# Designing a minibinder for the cation-independent mannose-6-phosphate receptor

A loop proline, next in sequence to a cysteine, is the most distinctive residue of this site on the human cation-independent mannose-6-phosphate receptor. Around it, loops carry polar and charged side chains, while strands supply phenylalanine and leucine.

Target sequence: MKSNEHDDCQVTNPSTGHLFDLSSLSGRAGFTAAYSEKGLVYMSICGENENCPPGVGACFGQTRISVGKANKRLRYVDQVLQLVYKDGSPCPSKSGLSYKSVISFVCRPEAGPTNRPMLISLDKQTCTLFFSWHTPLACEQATKEHHHHHH

Starting binder, an 80-residue helical minibinder: EVVWTRKQAEEFLKFAEEELEKIQRKAREKGATKEQAEDIKELAKAVKELREYLKNNKKLDNKEVYHMFAQILLYIIILN

Predicted starting complex, target first:
């Protein structure tokens, strides 16, 4: 089922009409998600990462093994804002599968000092890495600045 | 296609050995479930396999190296 996704890093909540736009997080420099003291995943939002092979949106840092091809297809499904990078490198745990990454964006009204994705888990059966990112960009309640407006 | 030099593979082996040591130390100090203990055994086996591969092979086969790297990473992530 399509979730009102666009290929421009934006998606509309069909129930409320709110436009989610994550394009301000884009860029080839991207971010890192640490899974240990020295282990990390490079990741860009809605695009490829400069530290990964061409076309790759997320990769393991030491090896550059792909955990999903980049895209701009932001999704809003079952009240979850997600970006899914598929068709990564072949999965070692299951023949015929490739790595993929699911990045879920969760409303956090105030941005923290470290605004970056967190690696939550890897599911061996689906060869899927799950990331979570807490950001005000995932919130629907916009603050309007009416005090500076006049007739 | 990613292709690794011997130096890159040796650097990854060093990283993997350090992660395994930390994971094993945590298991000794805080215990491990049966599933965690099995995964630690699999990680230790995979790290040993990479070590022996690099010791015994002058020329690296990219498919073999990929398989060993990917397997090691899988277990490191699951155990962290």

All structures and outcomes here were computed, and none was measured. Each candidate added binder mutations to the baseline, meaning the best design so far, and was compared with it.

## 1. F15M/E18R/E19V/Y66E

F15M/E18R/E19V/Y66E was predicted to impair binding severely, and gave no reliable pose. In the baseline, helix 1 residues F15, E18 and E19 met the target's Y35–G39 loop, while Y66 in helix 3 lay against target I65, S89 and P90. With both regions altered, no single mutation could be blamed.

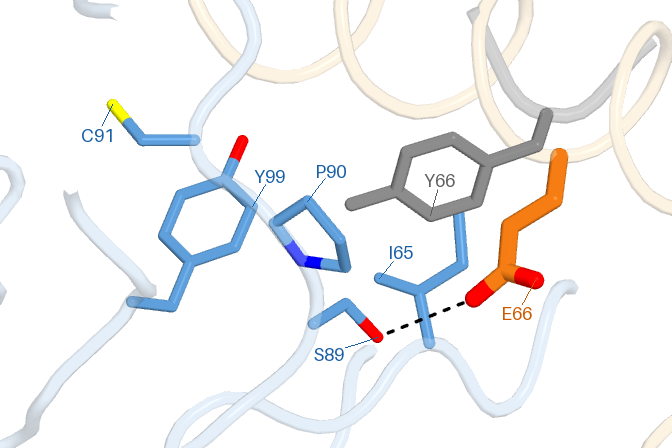
Y66E is shown near target I65, S89 and P90, with the old side chain gray, the new one orange and target residues blue, as in all close-ups. These views use one predicted model apiece and draw its polar contacts as dashes; only those that persist from model to model count as bonds in the text.

## 2. V2Q/W4M

V2Q/W4M, in the N-terminal loop, ranked worse. Q2 still touched target R64, but M4 lost the tryptophan's packing on target T63 and I65 and its hydrogen bond to the T63 backbone. Methionine has no side-chain donor to replace the indole NH, which may explain the decline.

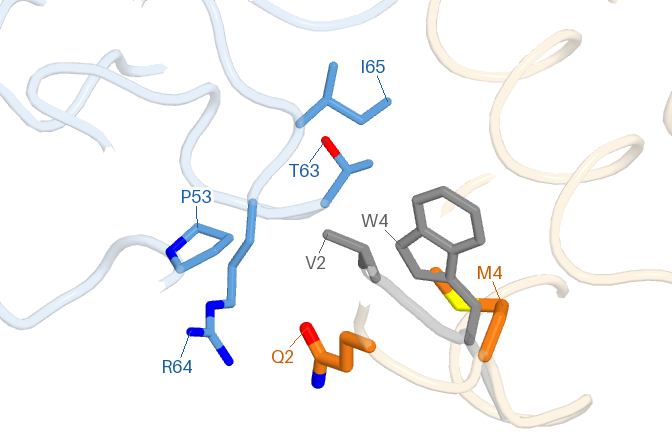
V2Q/W4M is shown with target T63, R64 and I65.

## 3. F12L/Y66N/Q71N/L74I

F12L/Y66N/Q71N/L74I was expected to reduce affinity sharply. L12, N71 and I74 all touched the target, but N66 only grazed target I65 and no longer reached P90. Binder W4 also lost its hydrogen bond. Removing the tyrosine plausibly loosened this end of the interface.

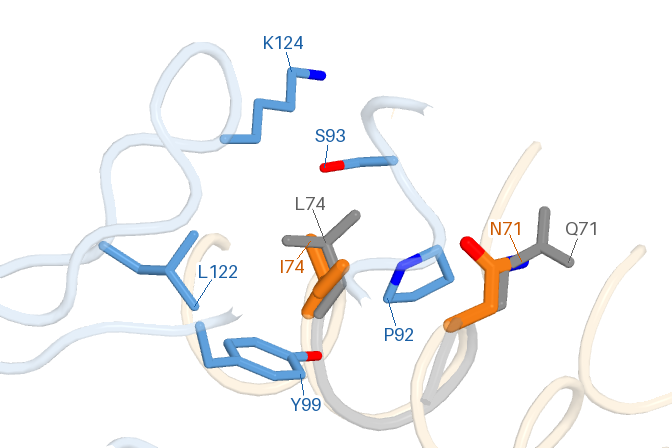
L74I and Q71N are shown with target P92, Y99, L122 and K124.

## 4. E19D/A70L

E19D/A70L ranked far worse. D19 kept the hydrogen bond to target S36. In helix 3, A70 had rested on target P92, and leucine reached I65 and Y99 as well, but binder L73 came off target T63. The extra bulk may have propped the helix away.

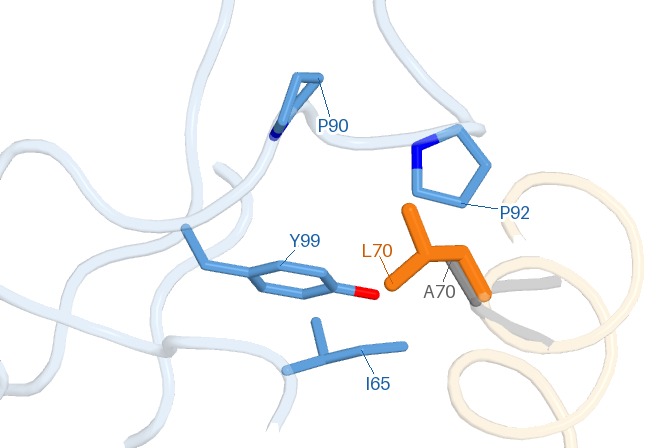
A70L is shown with target I65, P92 and Y99.

## 5. Q71L/I78V

Q71L/I78V was predicted to improve binding and became the baseline. Q71 had only brushed target P92, whereas leucine packed against its nonpolar ring. V78 kept contact with target K124 and added L122, and binder E35 gained a salt bridge to K124. Helix 3 probably sat more snugly, though neither mutation was tested alone.

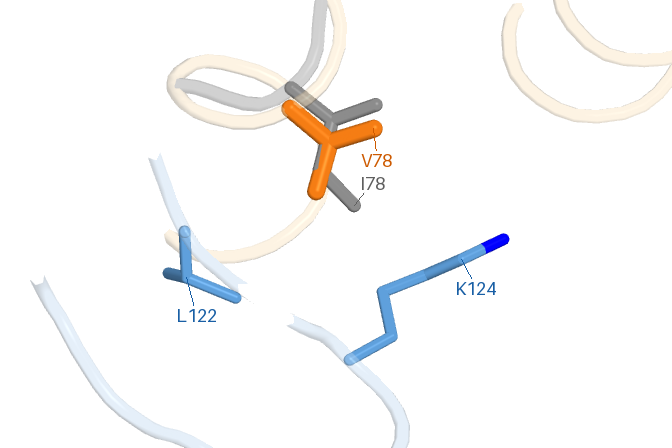
I78V is shown with target L122 and K124.

## 6. E19N/I77F

E19N/I77F was predicted to destabilize the complex greatly. N19 still bonded to target S36. Near the end of helix 3, F77 kept isoleucine's contacts with target Y35, F60, L119 and L122 and added S121 and L129. These contacts did not explain the result, though the ring may have crowded this hydrophobic patch.

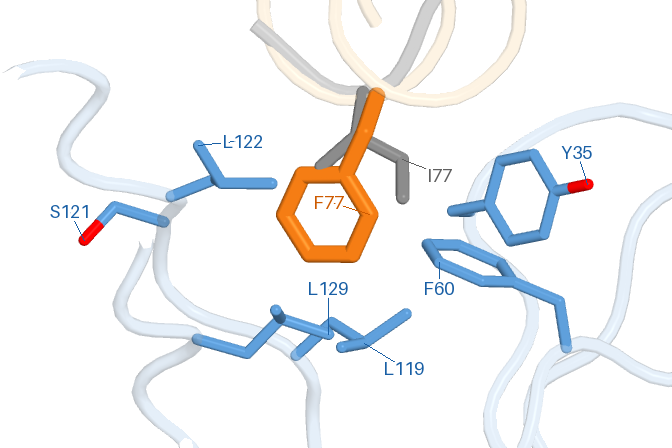
I77F is shown with target Y35, F60, L119 and L122.

## 7. D39E/F69R

D39E/F69R ranked far worse, and the model could not place it with confidence. D39 in helix 2 had paired with target K124, and F69 in helix 3 had covered target T63. Glutamate preserved the charge, so putting arginine into a packing position seemed the likelier cause.

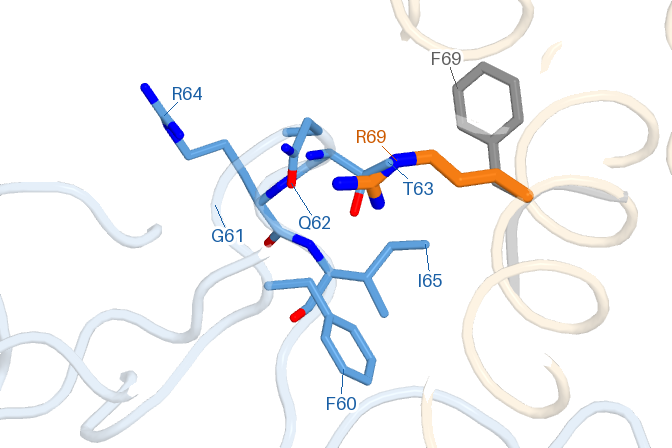
F69R, laid onto the earlier design's pose, is shown with target F60, T63 and I65.

## 8. E18L/D39E/Y66I/L71E

E18L/D39E/Y66I/L71E was predicted to diminish binding substantially. E39 maintained the salt bridge to target K124, but uncharged L18 could not pair with target K38. I66 gave up the tyrosine's contacts with target S89 and P90, and E71 hardly met target P92. Any of these losses could have contributed.

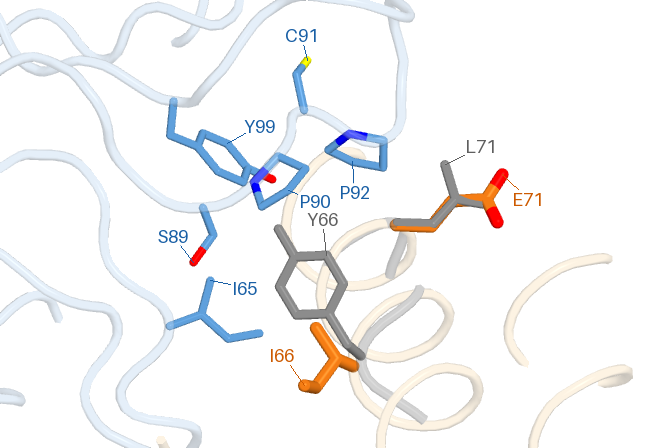
Y66I and L71E are shown with target I65, P90 and P92.

## 9. E19G/L74V

E19G/L74V ranked worse. G19 had no side chain to bond with target S36, and glycine tends to weaken helices. The shorter V74 touched target Y99 and K124 but lost P92 and L122, perhaps leaving a gap beneath helix 3.

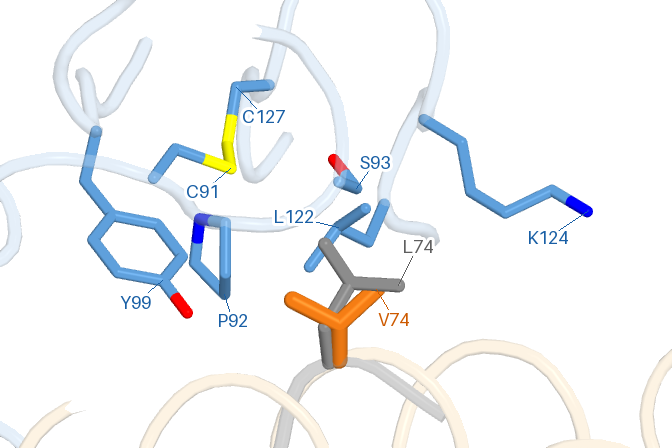
L74V is shown with target P92, Y99, L122 and K124.

## 10. L74F/V78L

L74F/V78L was expected to reduce affinity. L78 kept valine's partners, and F74 added target C91, S93 and C127 to leucine's. However, binder H67 left target P92, and the binder's A70 backbone lost a hydrogen bond to target Y99. The larger side chains may have displaced their neighbors.

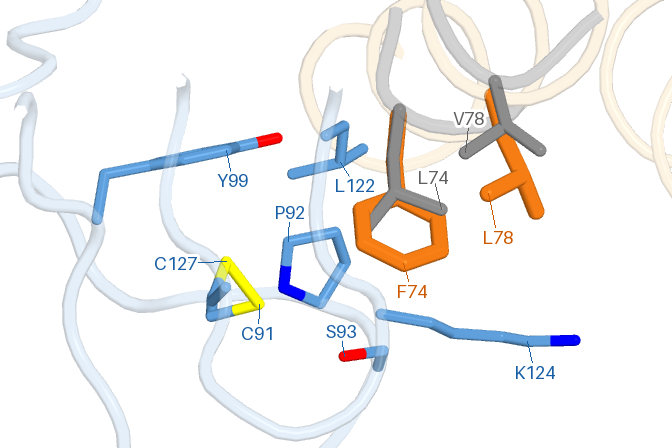
L74F/V78L is shown with target C91, P92, S93, L122 and K124.

## 11. E19Q/F69H/Y75Q/N80S

E19Q/F69H/Y75Q/N80S ranked far worse and yielded no dependable pose. Binder Y75 and N80 had been marginal contacts, whereas E19 had bonded to target S36 and F69 had packed on target T63. The latter positions were therefore stronger suspects.

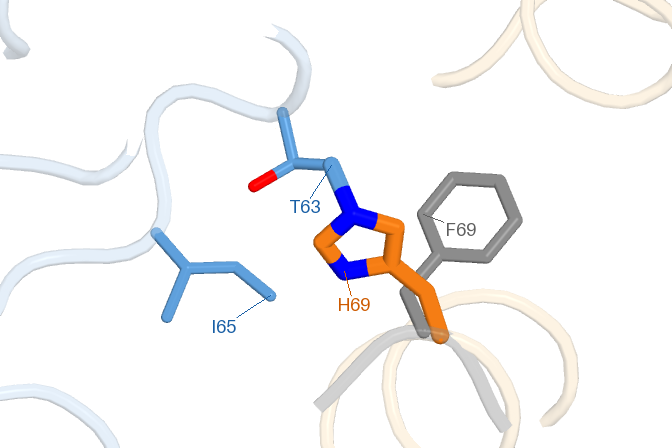
F69H is shown with target T63 and I65.

## 12. L71W/I77Y

L71W/I77Y was predicted to impair binding markedly. W71 spread from target P92 to S93, and Y77 added a hydrogen bond to the target's L40 backbone. Meanwhile, helix 1 lost contacts from F15, E19 and K22 to target Y35, S36 and E37, respectively. As in candidate 6, a ring at position 77 may have been too large.

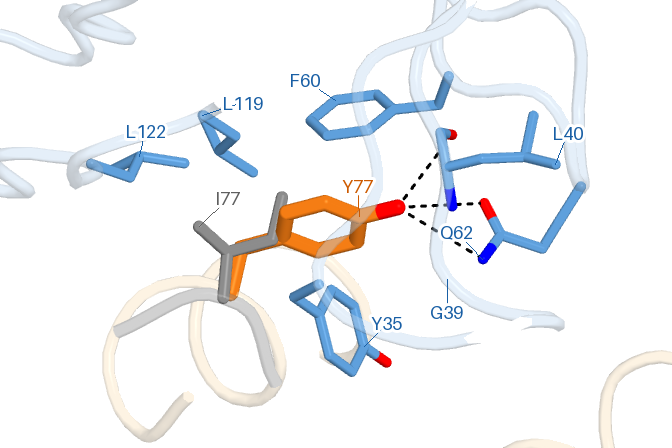
I77Y is shown with target Y35, L40, F60 and L119.

## 13. E35Q/Y66W/L71Y/I76F

E35Q/Y66W/L71Y/I76F ranked far worse, with its placement uncertain. E35Q removed a charge that had paired with target K124. The other mutations enlarged helix 3 side chains facing target P90, P92 and Y35, so crowding was possible but could not be checked.

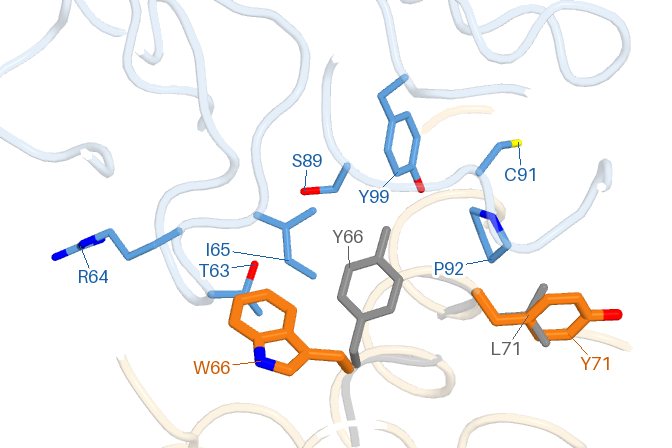
Y66W and L71Y, laid onto the earlier design's pose, are shown with target I65, S89 and P92.

## 14. Q8E/H67M/L73I/L74E

Q8E/H67M/L73I/L74E was expected to enhance affinity and was carried forward as the baseline. Q8 in helix 1 had made no lasting contact, but E8 formed a salt bridge with target R64. M67 stayed on target P92, and I73 added target Y35 to F60 and T63.

E74 still packed on target P92 and L122 while hydrogen-bonding to S93 and Y99. Glutamate offers a nonpolar stem and a polar tip, which appeared to suit this mixed surface. Binder E35 and D39 lost their salt bridges to target K124, suggesting these were dispensable. No mutation could be credited alone.

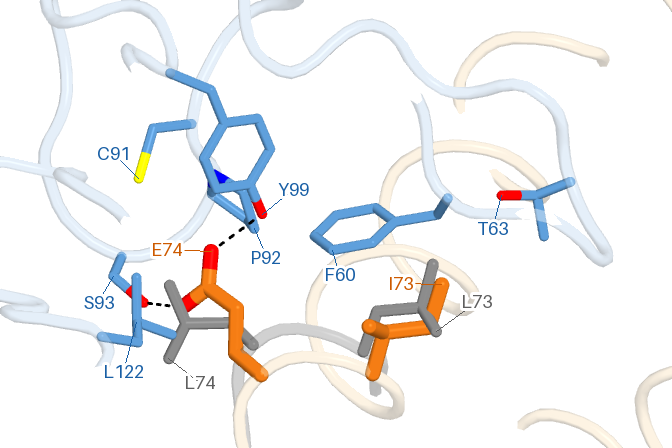
L74E and L73I are shown with target F60, T63, P92, S93 and Y99.

## 15. F69S/I76W

F69S/I76W was predicted to destabilize the complex strongly. The small S69 only skimmed target T63. W76 extended from target Y35 across S36, K38 and G39, while binder F15 lost target Y35 and W4 lost its hydrogen bond. The mutations may have opened a cavity in one place and crowded another.

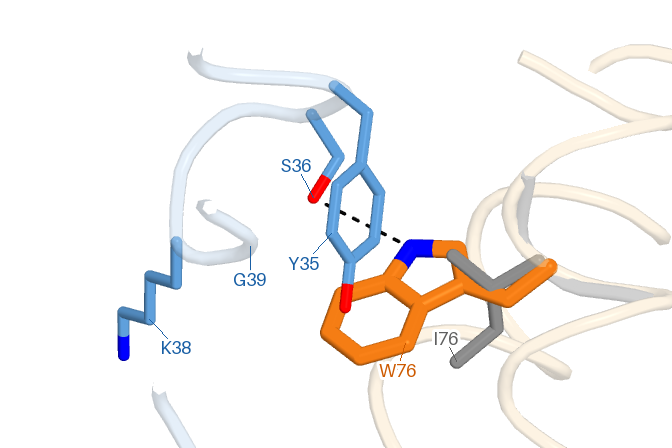
I76W is shown with target Y35, S36, K38 and G39.

## 16. E8P/F15Y

E8P/F15Y ranked far worse. P8 abolished the salt bridge to target R64 and may have distorted helix 1, since proline lacks a backbone NH. Nearby, binder W4 lost its hydrogen bond. Y15 gained a bond to target S36 but gave up packing on Y35.

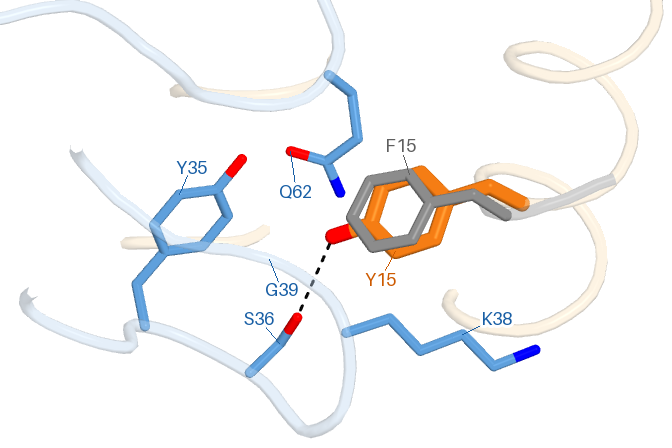
F15Y is shown with target Y35, S36, K38 and Q62.

## 17. E1K/E18R/A70K/I73Y

E1K/E18R/A70K/I73Y was predicted to diminish binding drastically. Position 1 remained out of contact, and R18, now sharing the charge of target K38, lost that salt bridge. K70 bonded to the target's P90 backbone, and Y73 to target Q62 and T63. Yet the binder shifted, and its F15 left target Y35, K38 and G39, probably because these larger residues did not fit the original pose.

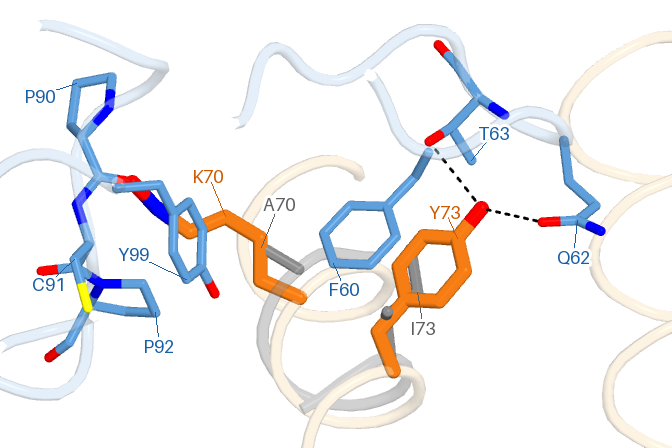
I73Y and A70K are shown with target Q62, T63, P90 and P92.

## 18. V2L/M67H/F69H/I73M

V2L/M67H/F69H/I73M ranked worse. Each new side chain kept its predecessor's partners, and L2 added target I65. The losses lay elsewhere: binder W4 left target T63, and F15 left target Y35. As in candidates 7, 11 and 15, F69 had been replaced, hinting that its nonpolar ring helped seat the interface.

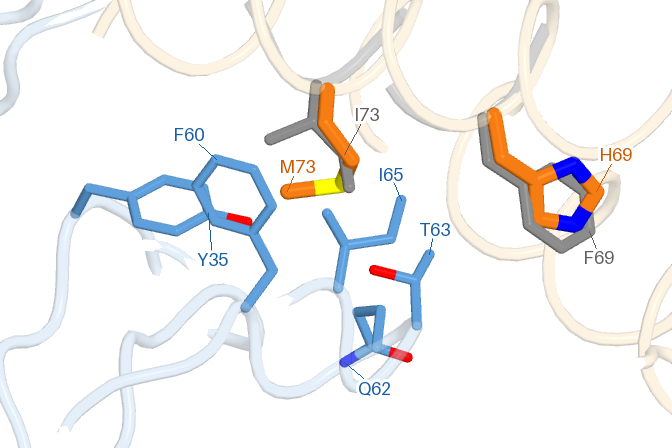
I73M and F69H are shown with target Y35, F60 and T63.

## The resulting design

Candidate 14 was the best overall. With Q8E/H67M/Q71L/L73I/L74E/I78V, it ranked far better than the start and had a confidently predicted interface.

Final sequence: EVVWTRKEAEEFLKFAEEELEKIQRKAREKGATKEQAEDIKELAKAVKELREYLKNNKKLDNKEVYMMFALIIEYIIVLN

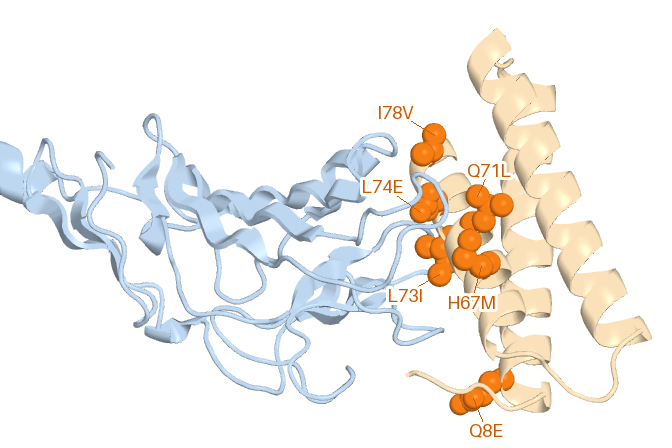
The final complex is shown with the target pale blue, the binder pale orange and the side chains that differ from the start as orange spheres.

## What this target wants

The predictions favored aromatic residues at the binder's original anchors: W4, F12 and F69 around target T63, F15 against target Y35, and Y66 at target P90. Along helix 3, they favored a small A70 and a flexible M67 at target P92, with isoleucines at 73, 76 and 77 on the hydrophobic surface around target Y35 and F60. L71 and V78 arrived with a predicted gain but made no steady contact in the final model.

Polar residues were favored where they had partners: binder E8 with target R64, E18 with K38, E19 with S36, K22 with E37, and E74 with S93 and Y99.

The predictions argued against replacing binder W4, Y66 or F69, removing the negative charge at 18, or adding bulk at 70, 73, 76 and 77. Because mutations always came in groups, these preferences remained inferences. Extra contacts were a poor guide, as they often came with the loss of established ones.